# Tuning a nanobody against a type 11 methyltransferase

The target, a type 11 methyltransferase from Desulfovibrionaceae: MSIPLSKESIRRAFERARNTYAEAAQVQDRAALRCAEHVPTGEYPAILEIGAGGGVLTRHIAERCTHSRYVAVDISPGMLAQVSRDGLTNPEFVAADGEYLCFPQESFELLVSSSTMQWYRSPEVSIHDNLRLLRHGGRFSLSIFVEGTYAEFAEASAASGFGSMLPMRPAQDFVEILQDASPMVLESEIVTHVVHYPTVADMLRAHRATGATATPGAKQPSRQAYQRFIDYYEGNHRAPEGIRSTVFILHLWGRR

The starting nanobody: QVQLVESGGGLVQAGGSLRLSCAASGFTYSISLMAWYRQAPGKEREWVAAIILRSGRTRYADSVKGRFTISRDNAKNTVYLQMNSLKPEDTAVYYCNVQAQNPLFTIKTYWGQGTQVTVSA

Predicted complex (target, then binder):
């Protein structure tokens, strides 16, 4: 039985999480902004966004691209409910898995996705299926978290026995997946972001919100393993700015 | 200066063969993929075949499978398209497409000027 938090405890948790939200939102917003920047401004009659989340990329695309139809897909209906309709024409919000979409082939002029496809279970098939939703010559812009992301967490987890991380794919895997789809144009870059958190606990909370790190839910972590993790992370990844965490984002864009 | 030079186009009767070449030079990045596209008058440019240079994997559009073969000569940075059993529907300008990649995953795409293939009935 859990004891309800006091109003003061709730207020303190909110204040601590506020900086974590700001830094996590900052990385996702920068990834989404860069994703949008690779799309030339102009008119795209039908736009598909996969993994719209709370609408960060949505906002950037709406500011740059005129359209007649906007389809925003996310697996979470709750996240879709938070997407602002400002700047959207004929928006459609679809709760679905991006790997199993049922749209007609070649029905979109623009496909965008930020911070989503790293979670695809079968990206070799699913990304090809997503690209077939573009008409011939249609544009895409993708931002994907790749191997190297949260290396500090992975190192500390291995040294302590605390926590686990879902493996992320090497950037080369996604490059080859896109090349196998034979786009007319493919361009890419990797951008590295170093994020600092006030405490290791704040970092852990932010990482869980991304889905990249698992809370040991089937097994209670030992207090000793957790303490070893904290000690390791503080000893190896504390900077004057705070607890360091590294994010690698692969940007892929071009034309089908 | 990056250059893609296509050659080998021409006029051929239906059922005949042609071999296209694309010679790539002036690249500072490593070439990672070479491909052929084609564009018939009044139609959109379409993909024909590709080879990923690291793995040697090849892929073909359904319309050309079994008739066309893409291959490479890494020593010369040249890709070939052997086109057999040509049909009038294969008439198009054929374009070389090259992707180059550096170790930091910067990828750039380049297009050749095209070479005309005309297949007469």
């Amino acid at each position: 039985m859990s004891i309800p938090l006091s109003k003061e405890s709730i207020r303190r948790a909110f204040e601590r999480a506020r900086n974590t939200y700001a830094e996590a939102a900052q990385v996702q917003d920068r990834a989404a902004l860069r994703c949008a920047e690779h799309v030339p401004t102009g008119e795209y009659p039908a736009i598909l966004e996969i993994g719209a989340g709370g609408g960060v990329l949505t906002r950037h695309i709406a500011e740059r691209c005129t359209h007649s139809r906007y389809v925003a897909v996310d697996i979470s209906p709750g996240m879709l409910a938070q997407v602002s309709r400002d700047g959207l024409t004929n928006p459609e919000f679809v709760a679905a898995d991006g790997e199993y979409l049922c749209f007609p082939q070649e029905s979109f002029e623009l496909l965008v996705s930020s911070s989503t496809m790293q979670w695809y279970r079968s990206p070799e098939v699913s990304i090809h299926d997503n690209l077939r939703l573009l008409r011939h010559g249609g544009r895409f812009s993708l931002s994907i978290f790749v191997e190297g992301t949260y290396a500090e967490f992975a190192e500390a987890s291995a040294a302590s026995g605390f926590g686990s991380m879902l493996p992320m794919r090497p950037a080369q895997d996604f490059v080859e997946i896109l090349q196998d789809a034979s786009p007319m144009v493919l361009e890419s870059e990797i951008v590295t972001h170093v994020v600092h958190y006030p405490t290791v606990a704040d970092m852990l909370r932010a990482h869980r919100a991304t889905g990249a790190t698992a809370t040991p839910g089937a097994k209670q972590p030992s207090r000793q393993a957790y303490q070893r993790f904290i000690d390791y992370y503080e000893g190896n990844h504390r900077a004057p700015e705070g607890i360091r965490s590294t994010v690698f984002i692969l940007h892929l864009w071009g034309r089908r | 200066q990056v250059q893609l030079v296509e050659s080998g186009g021409g006029l051929v009767q239906a059922g005949g063969s042609l071999r296209l070449s694309c010679a790539a030079s002036g690249f500072t990045y490593s070439i990672s993929l070479m491909a052929w596209y084609r564009q018939a008058p009044g139609k959109e440019r379409e993909w024909v075949a590709a080879i990923i240079l690291r793995s040697g994997r090849t892929r073909y559009a359904d319309s050309v499978k079994g008739r066309f073969t893409i291959s490479r000569d890494n020593a010369k940075n040249t890709v070939y398209l052997q086109m057999n059993s040509l049909k009038p529907e294969d008439t198009a300008v054929y374009y070389c497409n090259v992707q180059a990649q550096n170790p930091l995953f910067t990828i750039k795409t380049y297009w050749g000027q095209g070479t005309q293939v005309t297949v007469s009935a």

The site comprises a target helix (A171 to D180), a short loop (S182, P183), the following strand (M184 to I190) and nearby H136. Numbering is sequential along each chain, not an antibody scheme: residues named below up to 111 are the nanobody's, and higher numbers are the target's.

All structures and outcomes here are computer predictions, untested by experiment. Each design modifies the current lead, initially the starting nanobody, and is compared with it.

## 1. I107S and T109Y

Would these CDR3 changes hurt binding?

Result: Yes, they're predicted to hurt badly. In the lead, I107 lies against V175 and L186 to S188, pairing backbones with S188. T109 touches V185 and hydrogen-bonds to L186's backbone. The variant has no reliable placement, perhaps because both original side chains are beta-branched, a shape that favors strands.

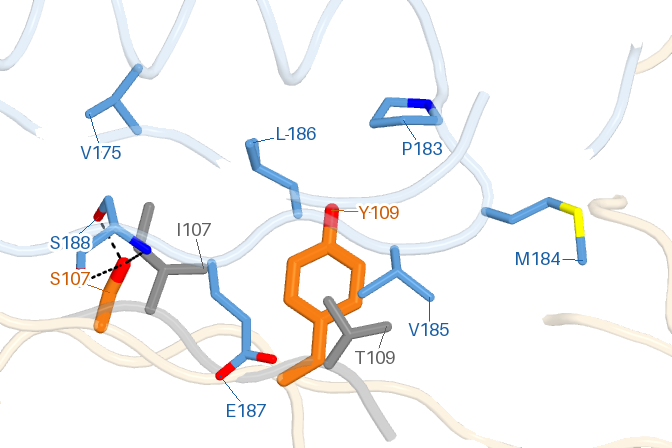
I107S and T109Y beside V175 and P183 to S188, with old side chains gray, new ones orange and target residues blue. Here and below, any dashes link polar atoms that lie close in one sampled model; the text counts only contacts that most of the models share.

## 2. I107S and T109V

Is this pairing harmful or helpful?

Result: Very harmful, the prediction says. Valine closely matches threonine's shape, yet the complex remains uncertain. Suspicion falls on the shared I107S, which removes hydrophobic bulk, though neither change is tested alone.

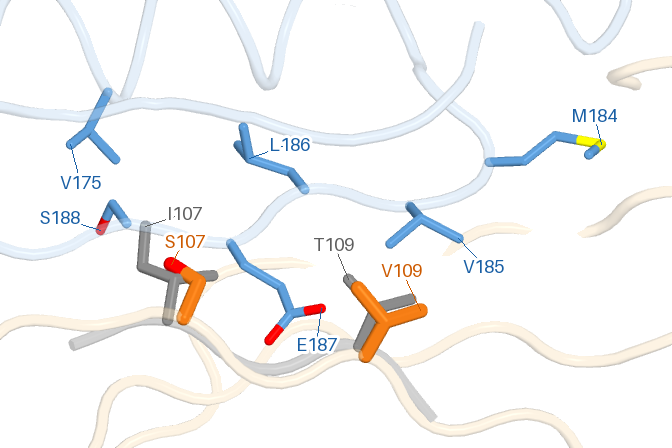
I107S and T109V, overlaid on the earlier pose, near V175 and M184 to S188.

## 3. F105A and I107A

Is this double-alanine CDR3 worse at binding than the lead?

Result: Yes, it's predicted to be worse. F105's ring normally covers A171, Q172 and I190. Trimming it along with I107 probably leaves too little to grip helix and strand, and no clear binding mode emerges.

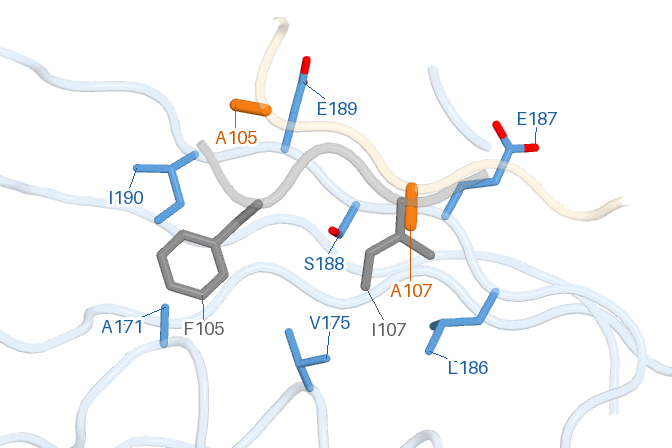
F105A and I107A, overlaid on the earlier pose, near A171, V175 and I190.

## 4. Q101H and K108S

Do these CDR3 changes sacrifice binding strength?

Result: Yes, predicted strength drops. Q101 hydrogen-bonds to Q172, while K108 only grazes L186 and E187. Histidine may miss that bond, and serine removes a positive charge near an acid, but the modelled geometry is too uncertain to tell.

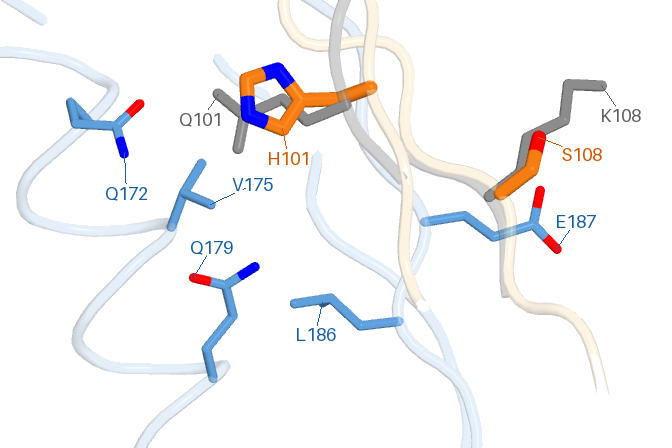
Q101H and K108S near Q172, L186 and E187.

## 5. N97D, I107H and T109S

Would these three CDR3 changes hurt binding?

Result: Yes, a large loss is expected. N97 hydrogen-bonds to M184's backbone, and aspartate lacks its donor group. The other changes remove beta-branching along the target strand. With no dependable pose, the causes can't be separated.

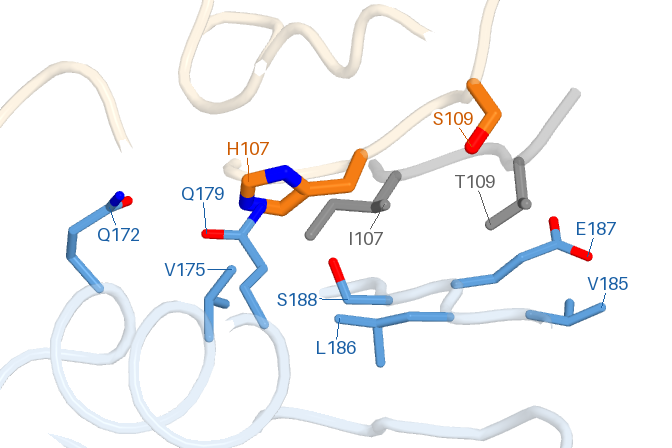
I107H and T109S near V175 and V185 to S188.

## 6. L33R, L104G and F105A

Is this combination harmful or helpful?

Result: Helpful, according to the prediction. In CDR1, L33 simply rests on Q179. Arginine keeps that contact and adds hydrogen bonds to Q179's backbone and S182. In CDR3, position 104 only brushes I190 either way, while A105 gives up A171 and Q172 but keeps I190 and a backbone bond to S188.

Arginine's reach may explain the gain, though it isn't isolated. All three changes enter the current lead.

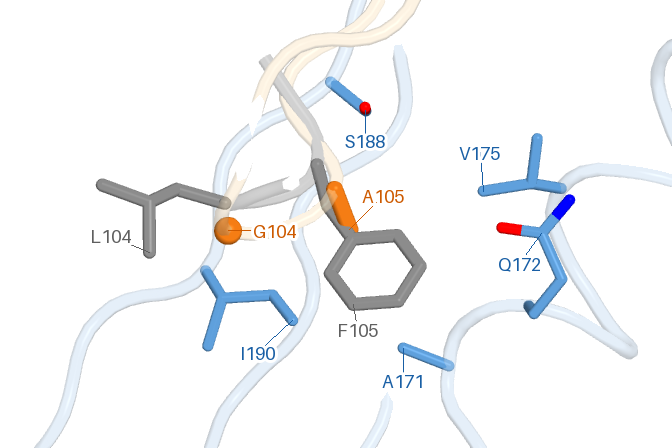
F105A and L104G near A171, Q172 and I190.

## 7. I52Q and G104L

Is this variant worse at binding than the current lead?

Result: No, it's predicted to be better. In CDR2, I52 offers Q179 only a nonpolar surface, whereas glutamine also hydrogen-bonds to Q179 and D180, which plausibly suits this polar helix face. The restored L104 still hardly touches I190. Both changes carry forward.

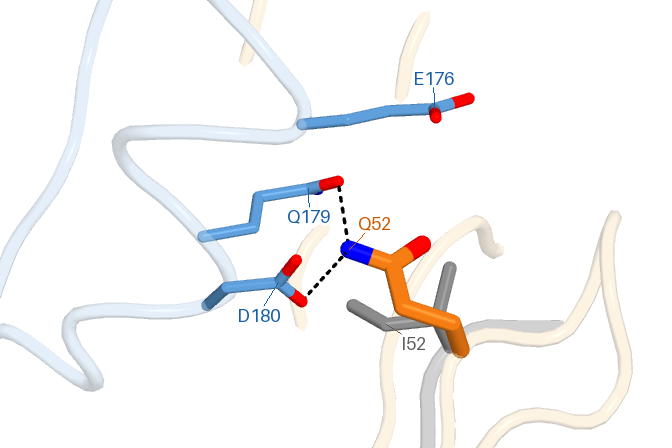
I52Q near E176, Q179 and D180.

## 8. N97Y and L104F

Do these aromatic changes sacrifice binding strength?

Result: Yes, predicted strength falls sharply. N97 now makes little contact with M184, while tyrosine leans on it and hydrogen-bonds to P183's backbone. F104 stays peripheral. Framework W47 loses its bond to S182, but the contacts don't explain so large a drop.

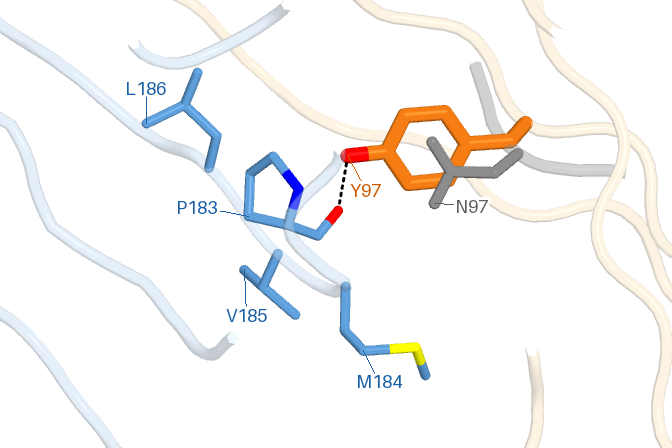
N97Y beside P183 to L186.

## 9. R33K, A105V and I107K

Would this trio hurt binding?

Result: Yes, it's predicted to hurt badly. Lysine has fewer ways to hydrogen-bond than R33, valine adds bulk by I190, and K107 puts a charge where isoleucine meets V175 and L186. That last swap is a plausible culprit, but the model finds no convincing arrangement.

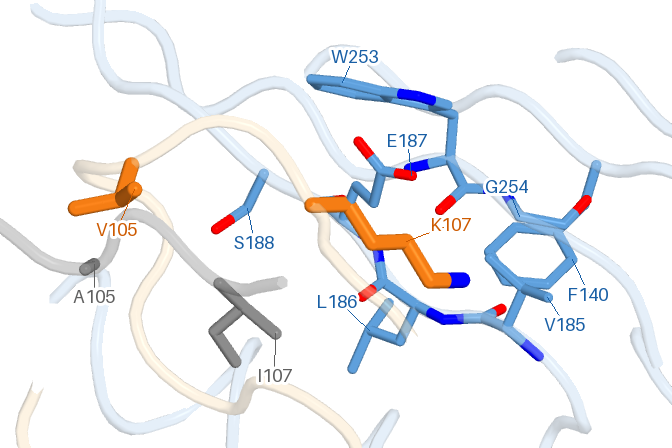
I107K and A105V, overlaid on the earlier pose, near V185 to S188.

## 10. I107L and T109I

Are these hydrophobic changes harmful or helpful?

Result: Very harmful, by prediction. L107 keeps most of isoleucine's neighbors but loses Q179 and the backbone-to-backbone bond with S188. I109 touches L186, giving up T109's V185 contact and its bond to L186's backbone. Hydrophobicity alone seems insufficient when strand pairing slips.

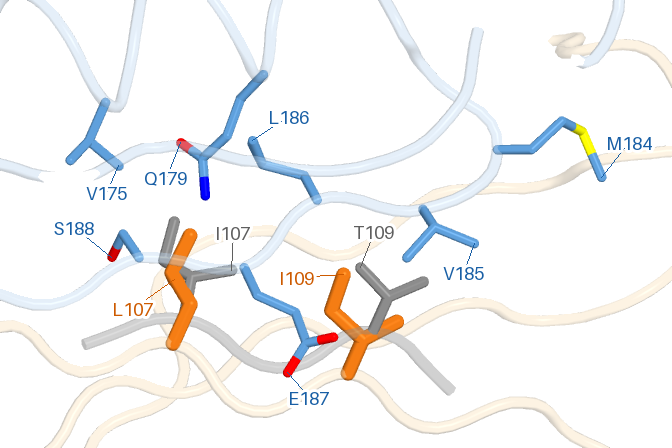
I107L and T109I near V175, Q179 and M184 to S188.

## 11. Q52L and I107T

Is this variant worse at binding than the current lead?

Result: No, the predictions are comparable. L52 keeps contact with Q179 but forfeits glutamine's hydrogen bonds. T107 loses touch with V175, Q179 and L186, yet preserves backbone pairing with S188 and adds a side-chain bond to it. Threonine is beta-branched like isoleucine, so shape may matter most here. The lead stays.

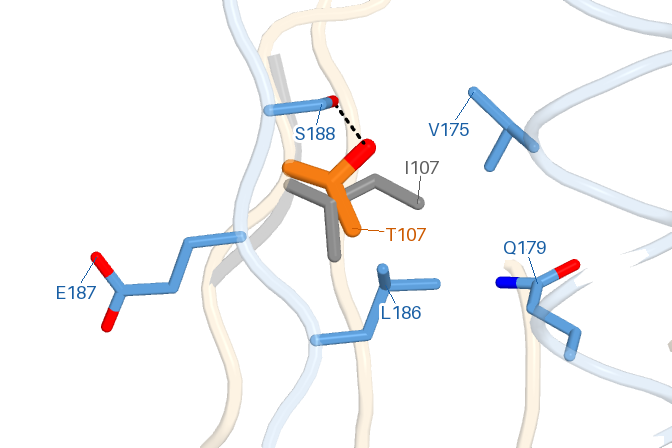
I107T near V175, Q179 and L186 to S188.

## 12. Q99E and T106I

Do these CDR3 changes sacrifice binding strength?

Result: Yes, a great deal of predicted strength. E99 still hydrogen-bonds to Q179 but leaves L186. I106 settles against E189, which threonine merely skims. Meanwhile I107 loses its backbone pairing with S188, and framework Y37 its bond to S182's backbone. A charge beside nonpolar L186 may be unsettling the interface, though I106 could contribute.

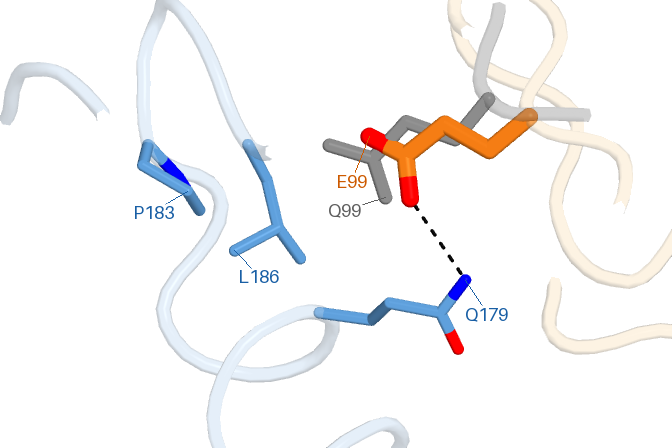
Q99E near Q179, P183 and L186.

## 13. R33L and L104G

Would these two changes hurt binding?

Result: No, they're predicted to have no real effect. L33 retains the Q179 contact without arginine's hydrogen bonds, and G104 makes no lasting contact. CDR2's R59 picks up bonds to S182 and the backbones of Q179 and D180, possibly compensating. R33 therefore looks dispensable here, although the lead keeps it.

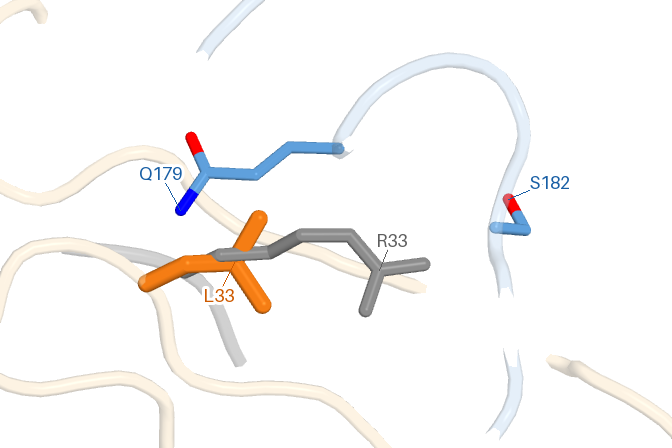
R33L near Q179 and S182.

## 14. Q99M and A105F

Is this CDR3 pair harmful or helpful?

Result: Helpful, in the model. Methionine trades Q99's hydrogen bond for nonpolar contact with Q179, P183 and L186. The restored F105 again covers A171 and Q172 as well as I190, and K108 gains a salt bridge to E187. Fuller packing between helix and strand is a likely reason, and both changes join the lead.

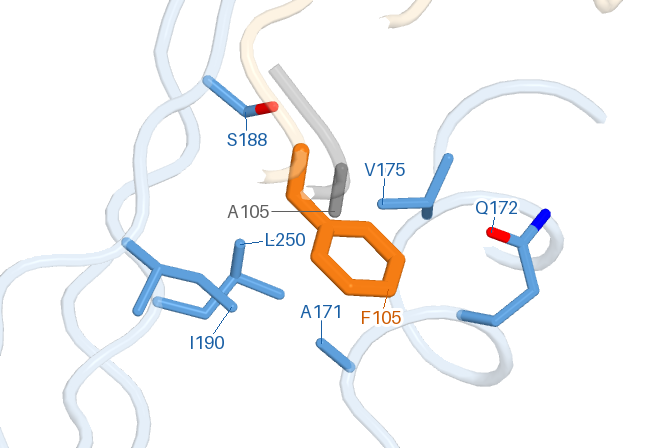
A105F near A171, Q172, V175 and I190.

## 15. R54Y and F105R

Is this variant worse at binding than the current lead?

Result: Yes, predicted binding is far worse. CDR2's R54 lies against Q172 and forms a salt bridge with E176, while tyrosine scarcely reaches E176. R105 keeps I190 and the S188 bond but abandons A171 and Q172. Either loss could be responsible.

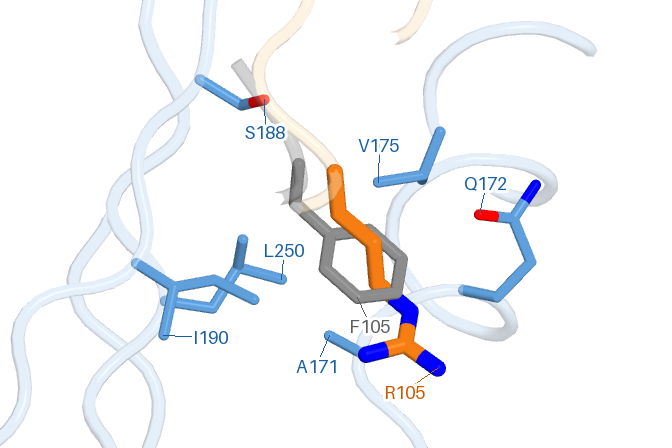
F105R near A171, Q172, V175 and I190.

## 16. Q52L and F105A

Do these changes sacrifice binding strength?

Result: Yes, predicted strength falls steeply. L52 touches Q179 and D180 without hydrogen-bonding, A105 uncovers A171 and Q172, and framework W111 loses its bond to M184's backbone. Q52L is tolerated in design 11 and F105A in design 6, so their cost seems to depend on the surrounding residues.

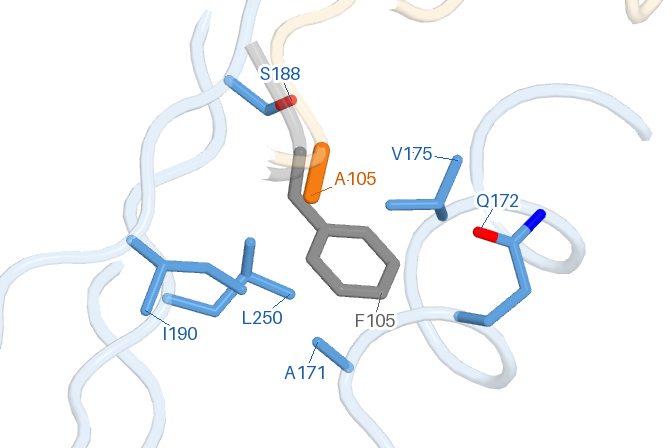
F105A near A171, Q172, V175 and I190.

## What this target wants

Design 14 is the best overall. It differs from the start by L33R, I52Q and Q99M, and is predicted to bind far better, with a confidently modelled interface.

Its sequence: QVQLVESGGGLVQAGGSLRLSCAASGFTYSISRMAWYRQAPGKEREWVAAIQLRSGRTRYADSVKGRFTISRDNAKNTVYLQMNSLKPEDTAVYYCNVMAQNPLFTIKTYWGQGTQVTVSA

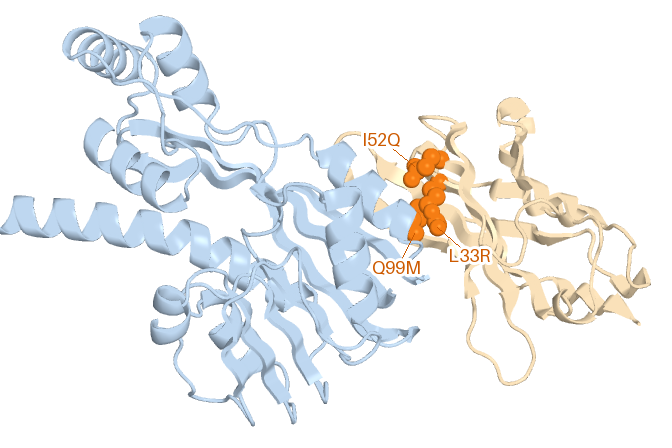
The final complex, with the target pale blue, the nanobody pale orange and side chains that differ from the start as orange spheres.

Along the target strand, the predictions favor a CDR3 that keeps its backbone bonds to L186 and S188. That points to beta-branched isoleucine or threonine at 107, and threonine at 109. Between strand and helix they favor nonpolar bulk: methionine at 99 and phenylalanine at 105.

On the helix's polar face they favor hydrogen bonding and positive charge: Q52 for Q179 and D180, Q101 for Q172, R54 for E176, and R57 for D180. Position 33 accepts arginine or leucine, and 104 accepts leucine or glycine. Framework Y37, R45, W47 and W111 cover S182 to M184 and are never varied.

Most changes come in groups, so the cautions are inferences. The predictions disfavor disturbing 107 and 109 together, placing charges at 99, 105 or 107, replacing N97 with aspartate or tyrosine, and giving up the ring at 105 along with the polar contacts of 52 or 54.